# Fitting a minibinder to a DUF7793 domain

The surface covered by the binder was a mostly helical patch of a DUF7793 domain-containing protein from Actinomycetes. It combined a hydrophobic stretch, rich in leucine and phenylalanine, with a border of arginine and lysine. The binder was an 81-residue, three-helix miniprotein.

Target: MATADKGYRVSWDERAGVARTDWQPGAHCDLALAKAIDEEIHALGRGRVLSLVDLRDGVQIDRDAREYFIDQNPHYRAVALVADNAPARMLANFFLGLKRGENPVRMFGSEADAIAWLQAQP

Starting binder: SPSSSSVAEEIAEKYRDLLDDVYDEVFFDVLQKGVGNPEEVVAAFFDVVNKKVGDDPDKIAAMLDIVLAFLKAVRKEEDDQ

Modelled complex:
């Protein structure tokens, strides 16, 4: 059997109006996977999307994949990340606040809060 | 007068690549380890800084100022609750 289980799913949440990236527990995202995810999101055909990325299941993202996602950030209207570790969220939101003038990225403790924030973006 | 936040913004402009590199390693380390408080975040930050910056005193001082600005933001968040 080919290793076709990629450990992620890209979908369009019609009710929320957001693109979703979800992971299998313990998934590993290398650079090739990061490019595939970005391509799948664009293939949804919705232009610059509001993006919800769920980090709660312990996905491990390689350094070059993380750099790739950062470089692609301007292609998104806004990005909400979901992580349930409060100190990590405080760190992330502090550093993201230092990147003034960039497309909004923020971290939330729940999916509901993330979606509400995304839906409030211009 | 410059606040810790204003100093952090100036450092982010001057040392953007270093700061992004340090933040990225700290954030994913903290997330994976399940760190429970801001003091453990600061400890992780210093471990990464020691590893990446070595003996460059200007970069060390800049990263220390970032830690101070982070701790001030944490304290403000706690006071606002």
């Amino acid at each position: 059997m080919a290793t076709a289980d990629k450990g992620y799913r890209v979908s369009w949440d019609e009710r929320a109006g957001v693109a979703r990236t979800d992971w299998q527990p313990g998934a590993h995202c290398d650079l090739a996977l990061a490019k595939a995810i970005d391509e799948e999101i664009h293939a949804l055909g919705r232009g610059r999307v509001l993006s919800l990325v769920d980090l709660r299941d312990g996905v491990q993202i390689d350094r070059d994949a993380r750099e790739y996602f950062i470089d692609q950030n301007p292609h998104y209207r806004a990005v909400a990340l979901v992580a349930d570790n409060a100190p990590a969220r405080m760190l992330a939101n502090f550093f993201l606040g230092l990147k003034r003038g960039e497309n909004p990225v923020r971290m939330f403790g729940s999916e509901a809060d993330a979606i509400a924030w995304l839906q409030a973006q211009p | 007068s410059p606040s810790s936040s204003s100093v952090a913004e100036e450092i982010a402009e001057k040392y953007r690549d270093l700061l992004d590199d340090v933040y990225d390693e700290v954030f994913f380390d903290v997330l994976q380890k399940g760190v429970g408080n801001p003091e453990e975040v600061v400890a992780a930050f210093f471990d990464v800084v020691n590893k990446k910056v070595g003996d460059d005193p200007d970069k060390i001082a800049a990263m220390l100022d970032i830690v101070l600005a982070f701790l001030k933001a944490v304290r403000k968040e706690e006071d606002d609750q």

All structures and effects were computed, not measured by experiment. Each mutant was compared with the reference, the best design up to that point. Edited positions always belong to the binder.

## 1. Mutant A8->W, E9->R

A8 rested against target L98, and E9 formed a salt bridge with target R100. The pair of edits was predicted to be strongly deleterious, and the mutant could not be placed reliably. Tryptophan's bulk or the reversed charge might have been responsible.

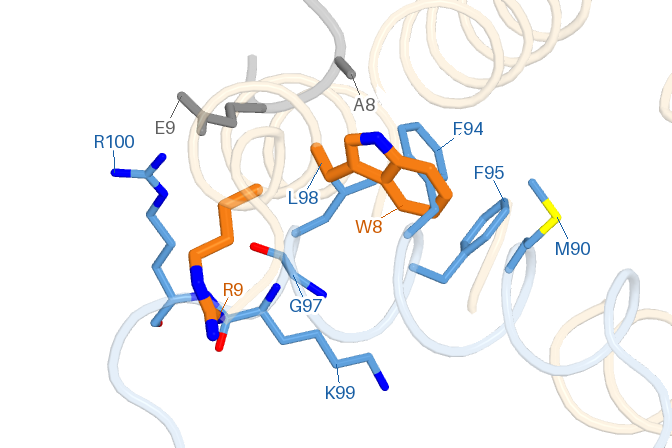
A8->W and E9->R overlaid on the earlier pose near target L98 and R100, with old side chains gray, new ones orange and target residues blue. Here and below, any dashes link polar atoms that lie close in one sampled model; the text counts only contacts that most of the models share.

## 2. Mutant V7->E, Q32->S

V7 had no lasting target contact, while Q32 grazed target V59 and Q60. Predicted affinity was far lower, with no dependable binding position. Such faint original contacts did not explain the loss.

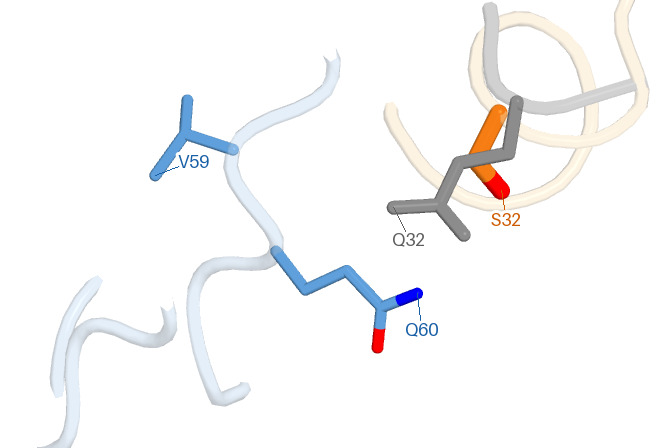
Q32->S overlaid on the earlier pose near target V59 and Q60.

## 3. Mutant F27->M

F27, in helix 1, lay against target A88, L91, A92 and M107. The modelled interface improved, and this mutant became the reference. M27 kept the first three partners, and binder D20 came to lie against target R63. Flexible methionine probably let the helix settle better than a rigid ring had, although contacts with target M107, L98 and R66 were lost along the way.

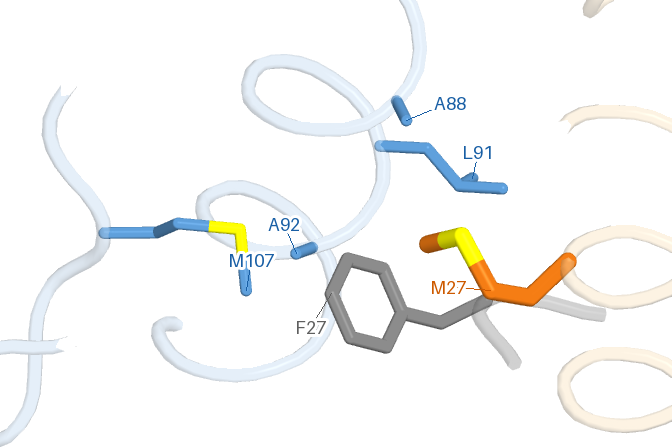
F27->M with target A88, L91, A92 and M107.

## 4. Mutant S4->P, L19->T

Loop residue S4 made no consistent contact, whereas L19 leaned on target F95. Together the edits were expected to hurt badly, and the binder's placement became uncertain. Threonine, shorter and more polar, might have covered F95 poorly, but the proline could also have contributed.

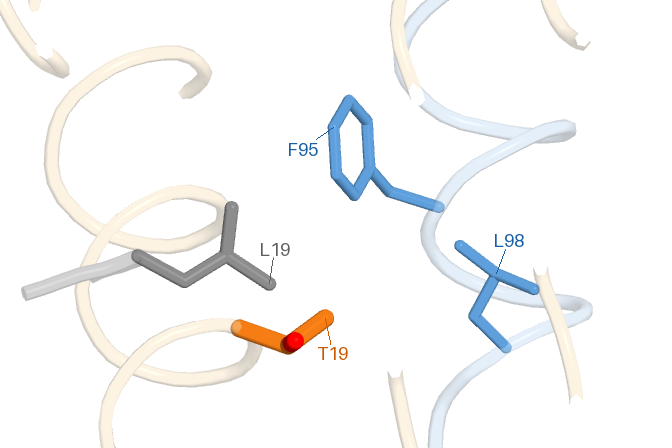
L19->T near target F95 and L98.

## 5. Mutant V30->F

V30 sat against target A88. The mutant was predicted to bind much more weakly, and no trustworthy complex emerged. The helix probably approached that small alanine too closely to leave room for a phenyl ring.

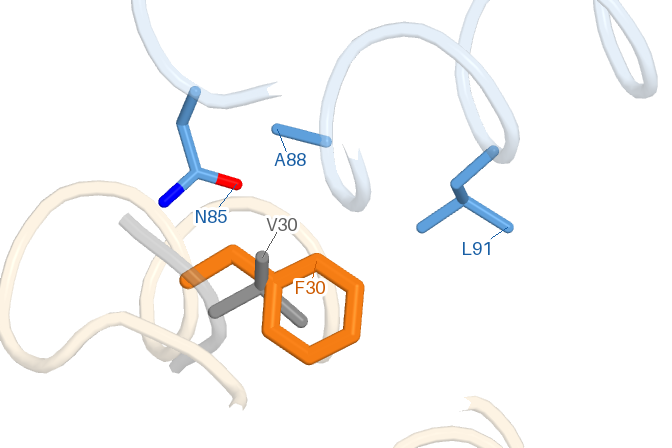
V30->F overlaid on the earlier pose near target N85, A88 and L91.

## 6. Mutant A69->G, F70->Y

In helix 3, A69 touched target F94, and F70 nestled among target M90, L91 and F94. The modelled interface deteriorated. G69 nearly lost F94, while Y70 kept its partners and hydrogen-bonded to the backbone of target P87. That bond apparently did not offset the missing methyl group, the hydroxyl's presence among hydrophobic residues, or both.

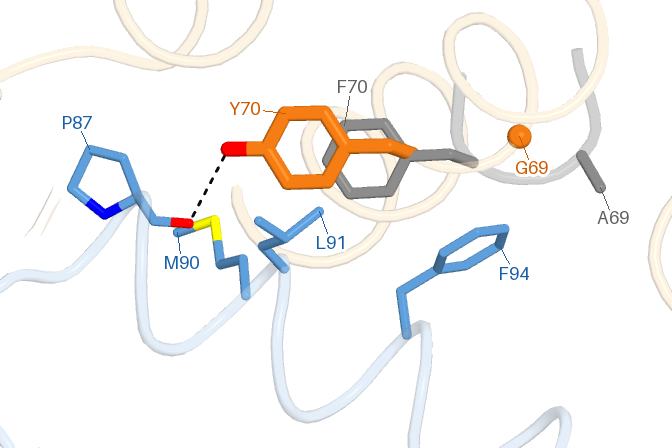
A69->G and F70->Y with target P87, M90, L91 and F94.

## 7. Mutant A8->D, E13->G

A8 now only brushed target L98, and E13 had no regular partner. These edits were predicted to be highly deleterious, leaving the binding mode unresolved. A charge beside leucine could have been costly, as could a glycine loosening helix 1.

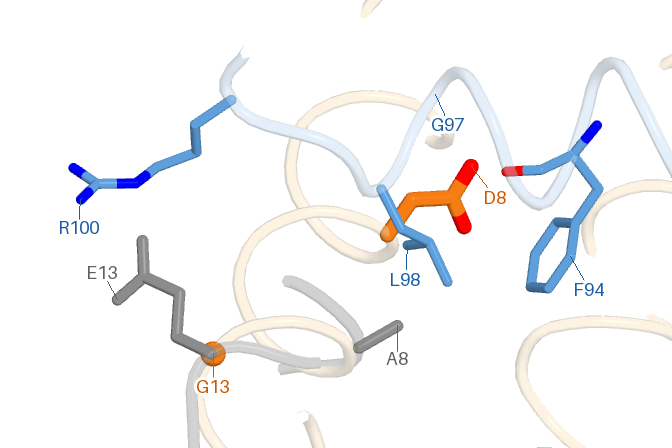
A8->D and E13->G overlaid on the earlier pose near target G97, L98 and R100.

## 8. Mutant D21->M

D21 formed a salt bridge with target R63. Predicted affinity fell steeply, and the model found no convincing placement. Methionine could not pair with arginine's charge, which suggested that this bridge helped anchor helix 1.

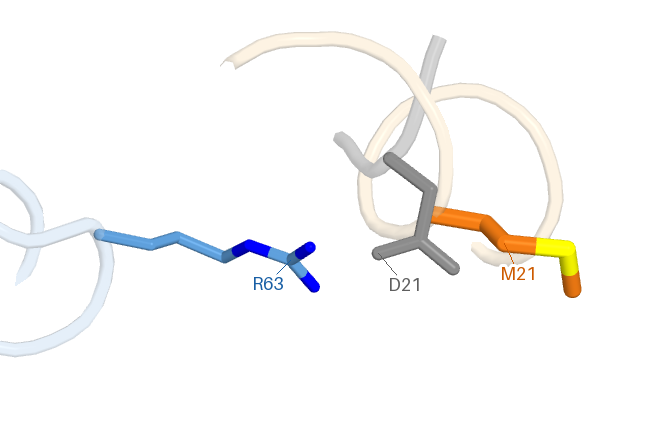
D21->M overlaid on the earlier pose beside target R63.

## 9. Mutant V30->I, G36->K

V30 contacted target A88, and loop residue G36 skimmed target P87. The combination was predicted to be beneficial, so both edits entered the reference. I30 still met A88, and K36 remained marginal. Binder L31 gained target N85 and A88, and binder D20 formed a backbone hydrogen bond with target R63. Isoleucine might have filled space that phenylalanine had overfilled, but neither edit was tested alone.

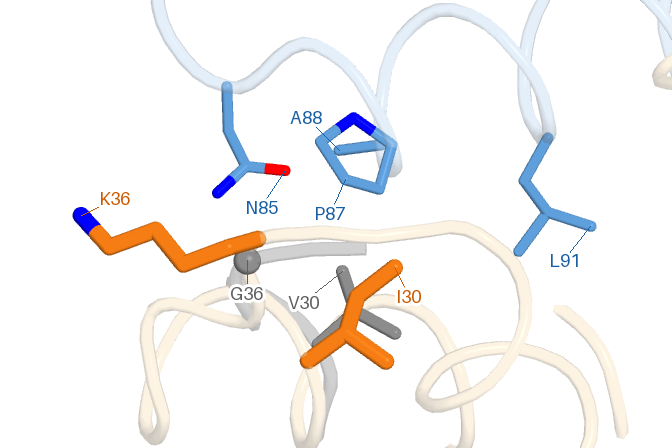
V30->I and G36->K with target N85, P87, A88 and L91.

## 10. Mutant S4->P, D20->E

S4 had no stable partner. D20 lay against target R63, sharing a backbone hydrogen bond with it, and bridged to target K99 despite the nearby negative charge of target E67. This mutant was predicted to bind more weakly. E20 lost both the hydrogen bond and the salt bridge while staying near E67. Aspartate's shorter reach might have suited the site better, though P4, still out of contact, could have shared the blame.

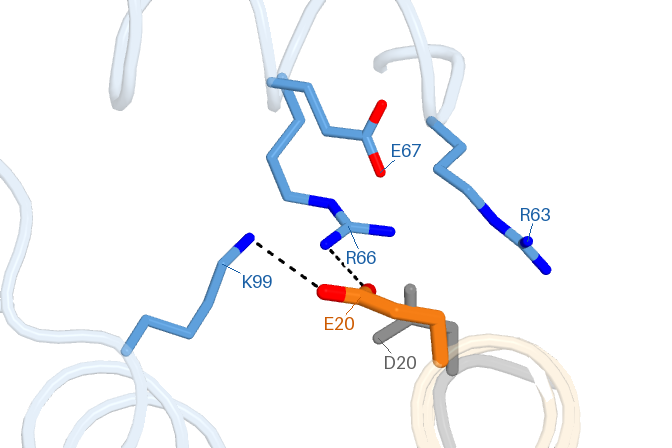
D20->E with target R63, R66, E67 and K99.

## 11. Mutant E9->R

By this stage E9 no longer bridged to target R100 and only grazed target G97 and L98. The edit was predicted to be neutral and was not kept. R9 hydrogen-bonded to the G97 backbone and lay against L98, but repulsion from R100 perhaps cancelled those gains. In hindsight, this pointed toward W8 in mutant 1, although the reference had since changed.

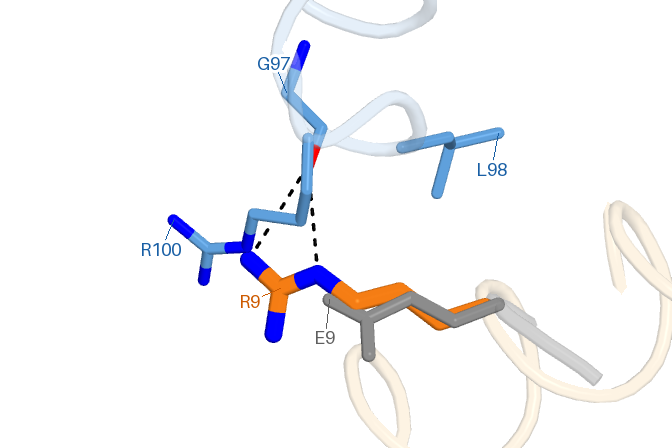
E9->R with target G97, L98 and R100.

## 12. Mutant S4->P, N37->T

S4 was largely clear of the target, and loop residue N37 just reached target P87. The pair was expected to hurt. Neither position changed its contacts, but binder D20 lost its backbone hydrogen bond with target R63. Any effect was probably indirect.

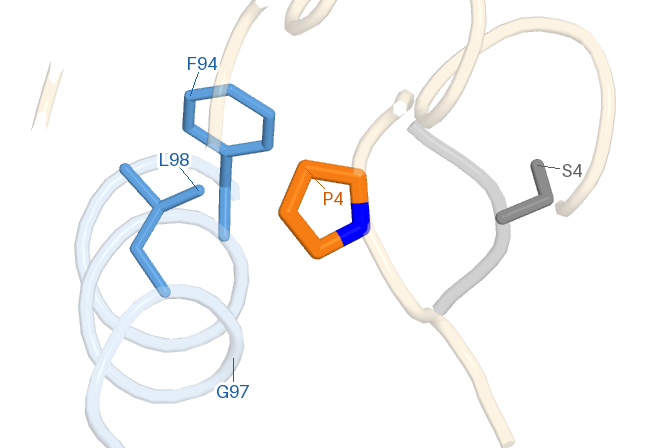
S4->P near target F94, G97 and L98, with the old binder overlaid on the new pose.

## 13. Mutant E9->P

E9, at the start of helix 1, lightly touched target G97 and L98. Predicted affinity was higher, and this mutant became the reference. P9 rested on target R100. Binder V7 reached target L98, R16 bridged to target D71, and Y23 regained target R66, while binder A12, M27 and L31 each lost a contact. Proline is well tolerated in a helix's first turn, and its rigidity might have positioned this end of the binder better than glutamate or arginine had.

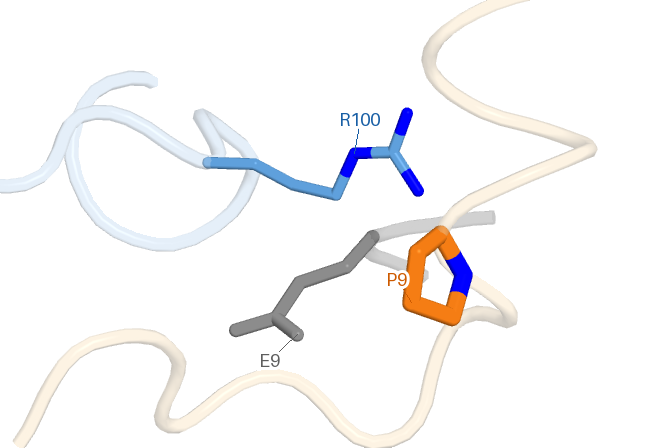
E9->P beside target R100, with the old binder overlaid on the new pose.

## 14. Mutant S4->N

S4 now skimmed target G97. The modelled interface was about as good as before, and the reference stood. N4 made no persistent contact, so the touch on G97 had probably contributed little.

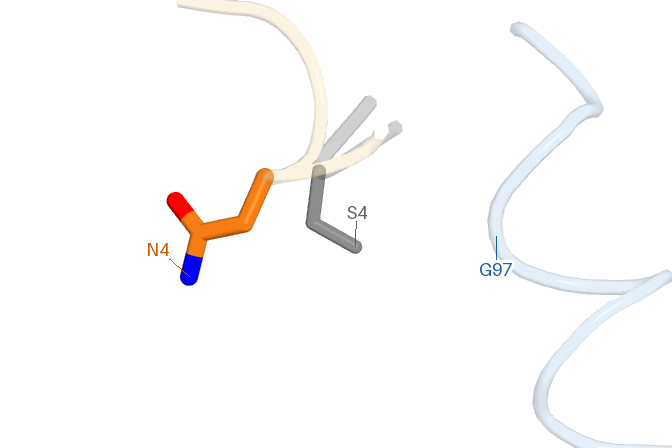
S4->N near target G97.

## 15. Mutant F70->Y

F70 lay against target L91 and F94. Adding the hydroxyl was predicted to be severely deleterious. Y70 kept both partners and reached target M90, but the V7, R16 and Y23 contacts gained in mutant 13 disappeared, with others forming instead. A polar tip probably fitted this hydrophobic site poorly and shifted the binder, consistent with mutant 6.

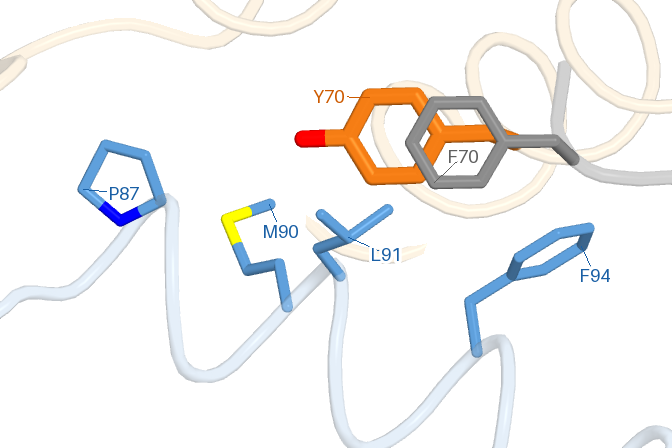
F70->Y with target P87, M90, L91 and F94.

## 16. Mutant S4->P, F70->Y

S4 brushed target G97, and F70 contacted target L91 and F94. The mutant was predicted to bind far more weakly. P4 drifted out of contact and Y70 again added target M90, while binder V7 lost target L98 and binder D20 lost its backbone hydrogen bond. Tyrosine alone had caused a comparable decline, so proline's share was unclear.

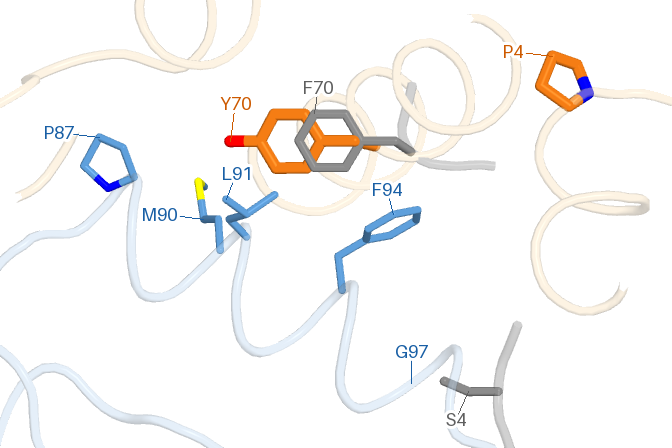
S4->P and F70->Y with target P87, M90, L91, F94 and G97.

## 17. Mutant N37->T

N37 no longer touched the target consistently. Predicted affinity was essentially unchanged, and the edit was not retained. T37 also stayed clear, though binder L31 lost target N85. This tolerance cast suspicion on S4->P in mutant 12, albeit against a different reference.

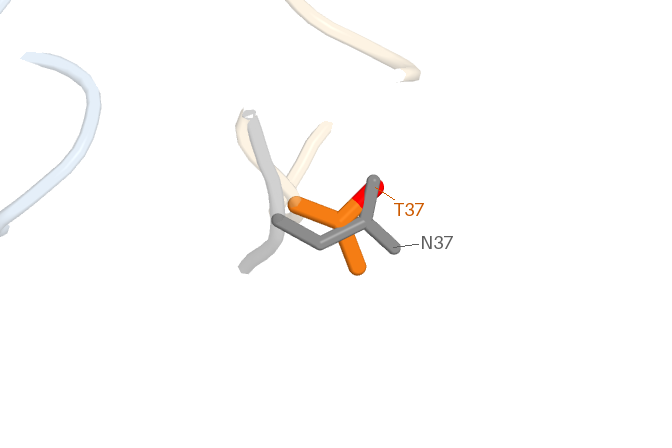
N37->T, with no target residue close enough to be drawn.

## What the predictions favored

The best design was mutant 13, carrying E9->P, F27->M, V30->I and G36->K. It was predicted to bind far more tightly than the starting binder, with a confidently modelled interface.

Final binder: SPSSSSVAPEIAEKYRDLLDDVYDEVMFDILQKGVKNPEEVVAAFFDVVNKKVGDDPDKIAAMLDIVLAFLKAVRKEEDDQ

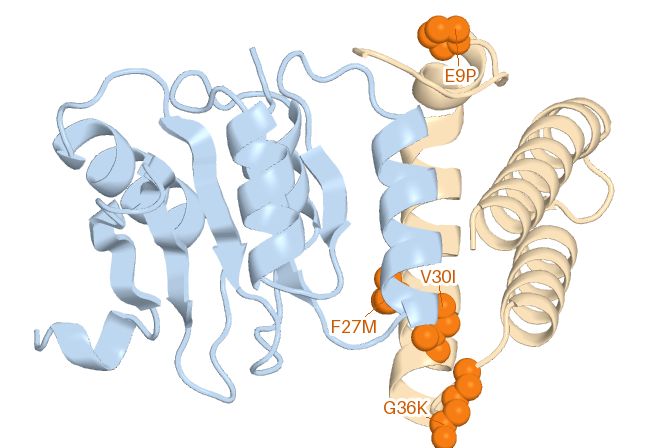
The final complex, with the target pale blue, the binder pale orange and the side chains changed from the start as orange spheres.

The predictions favored closely fitted nonpolar side chains over target P87, A88, M90, L91, F94 and F95. Binder L19, Y23, V26, M27 and I30 supplied these from helix 1, joined by V41, F45, I66, A69, F70 and V74. Flexible methionine suited position 27, a branched aliphatic residue position 30, and phenylalanine position 70.

At the charged border, the models favored aspartates at binder positions 20, 21 and 24, facing target K99, R63 and R66, while binder R16 paired with target E67 and D71. Proline suited the start of helix 1, beside target R100.

The clearest things to avoid, according to the predictions, were an aromatic ring at binder position 30, a hydroxyl on the ring at 70 and loss of the acid at 21. Proline at 4, tryptophan or aspartate at 8, threonine at 19 and glutamate at 20 were also suspect, but had been tried only alongside other edits.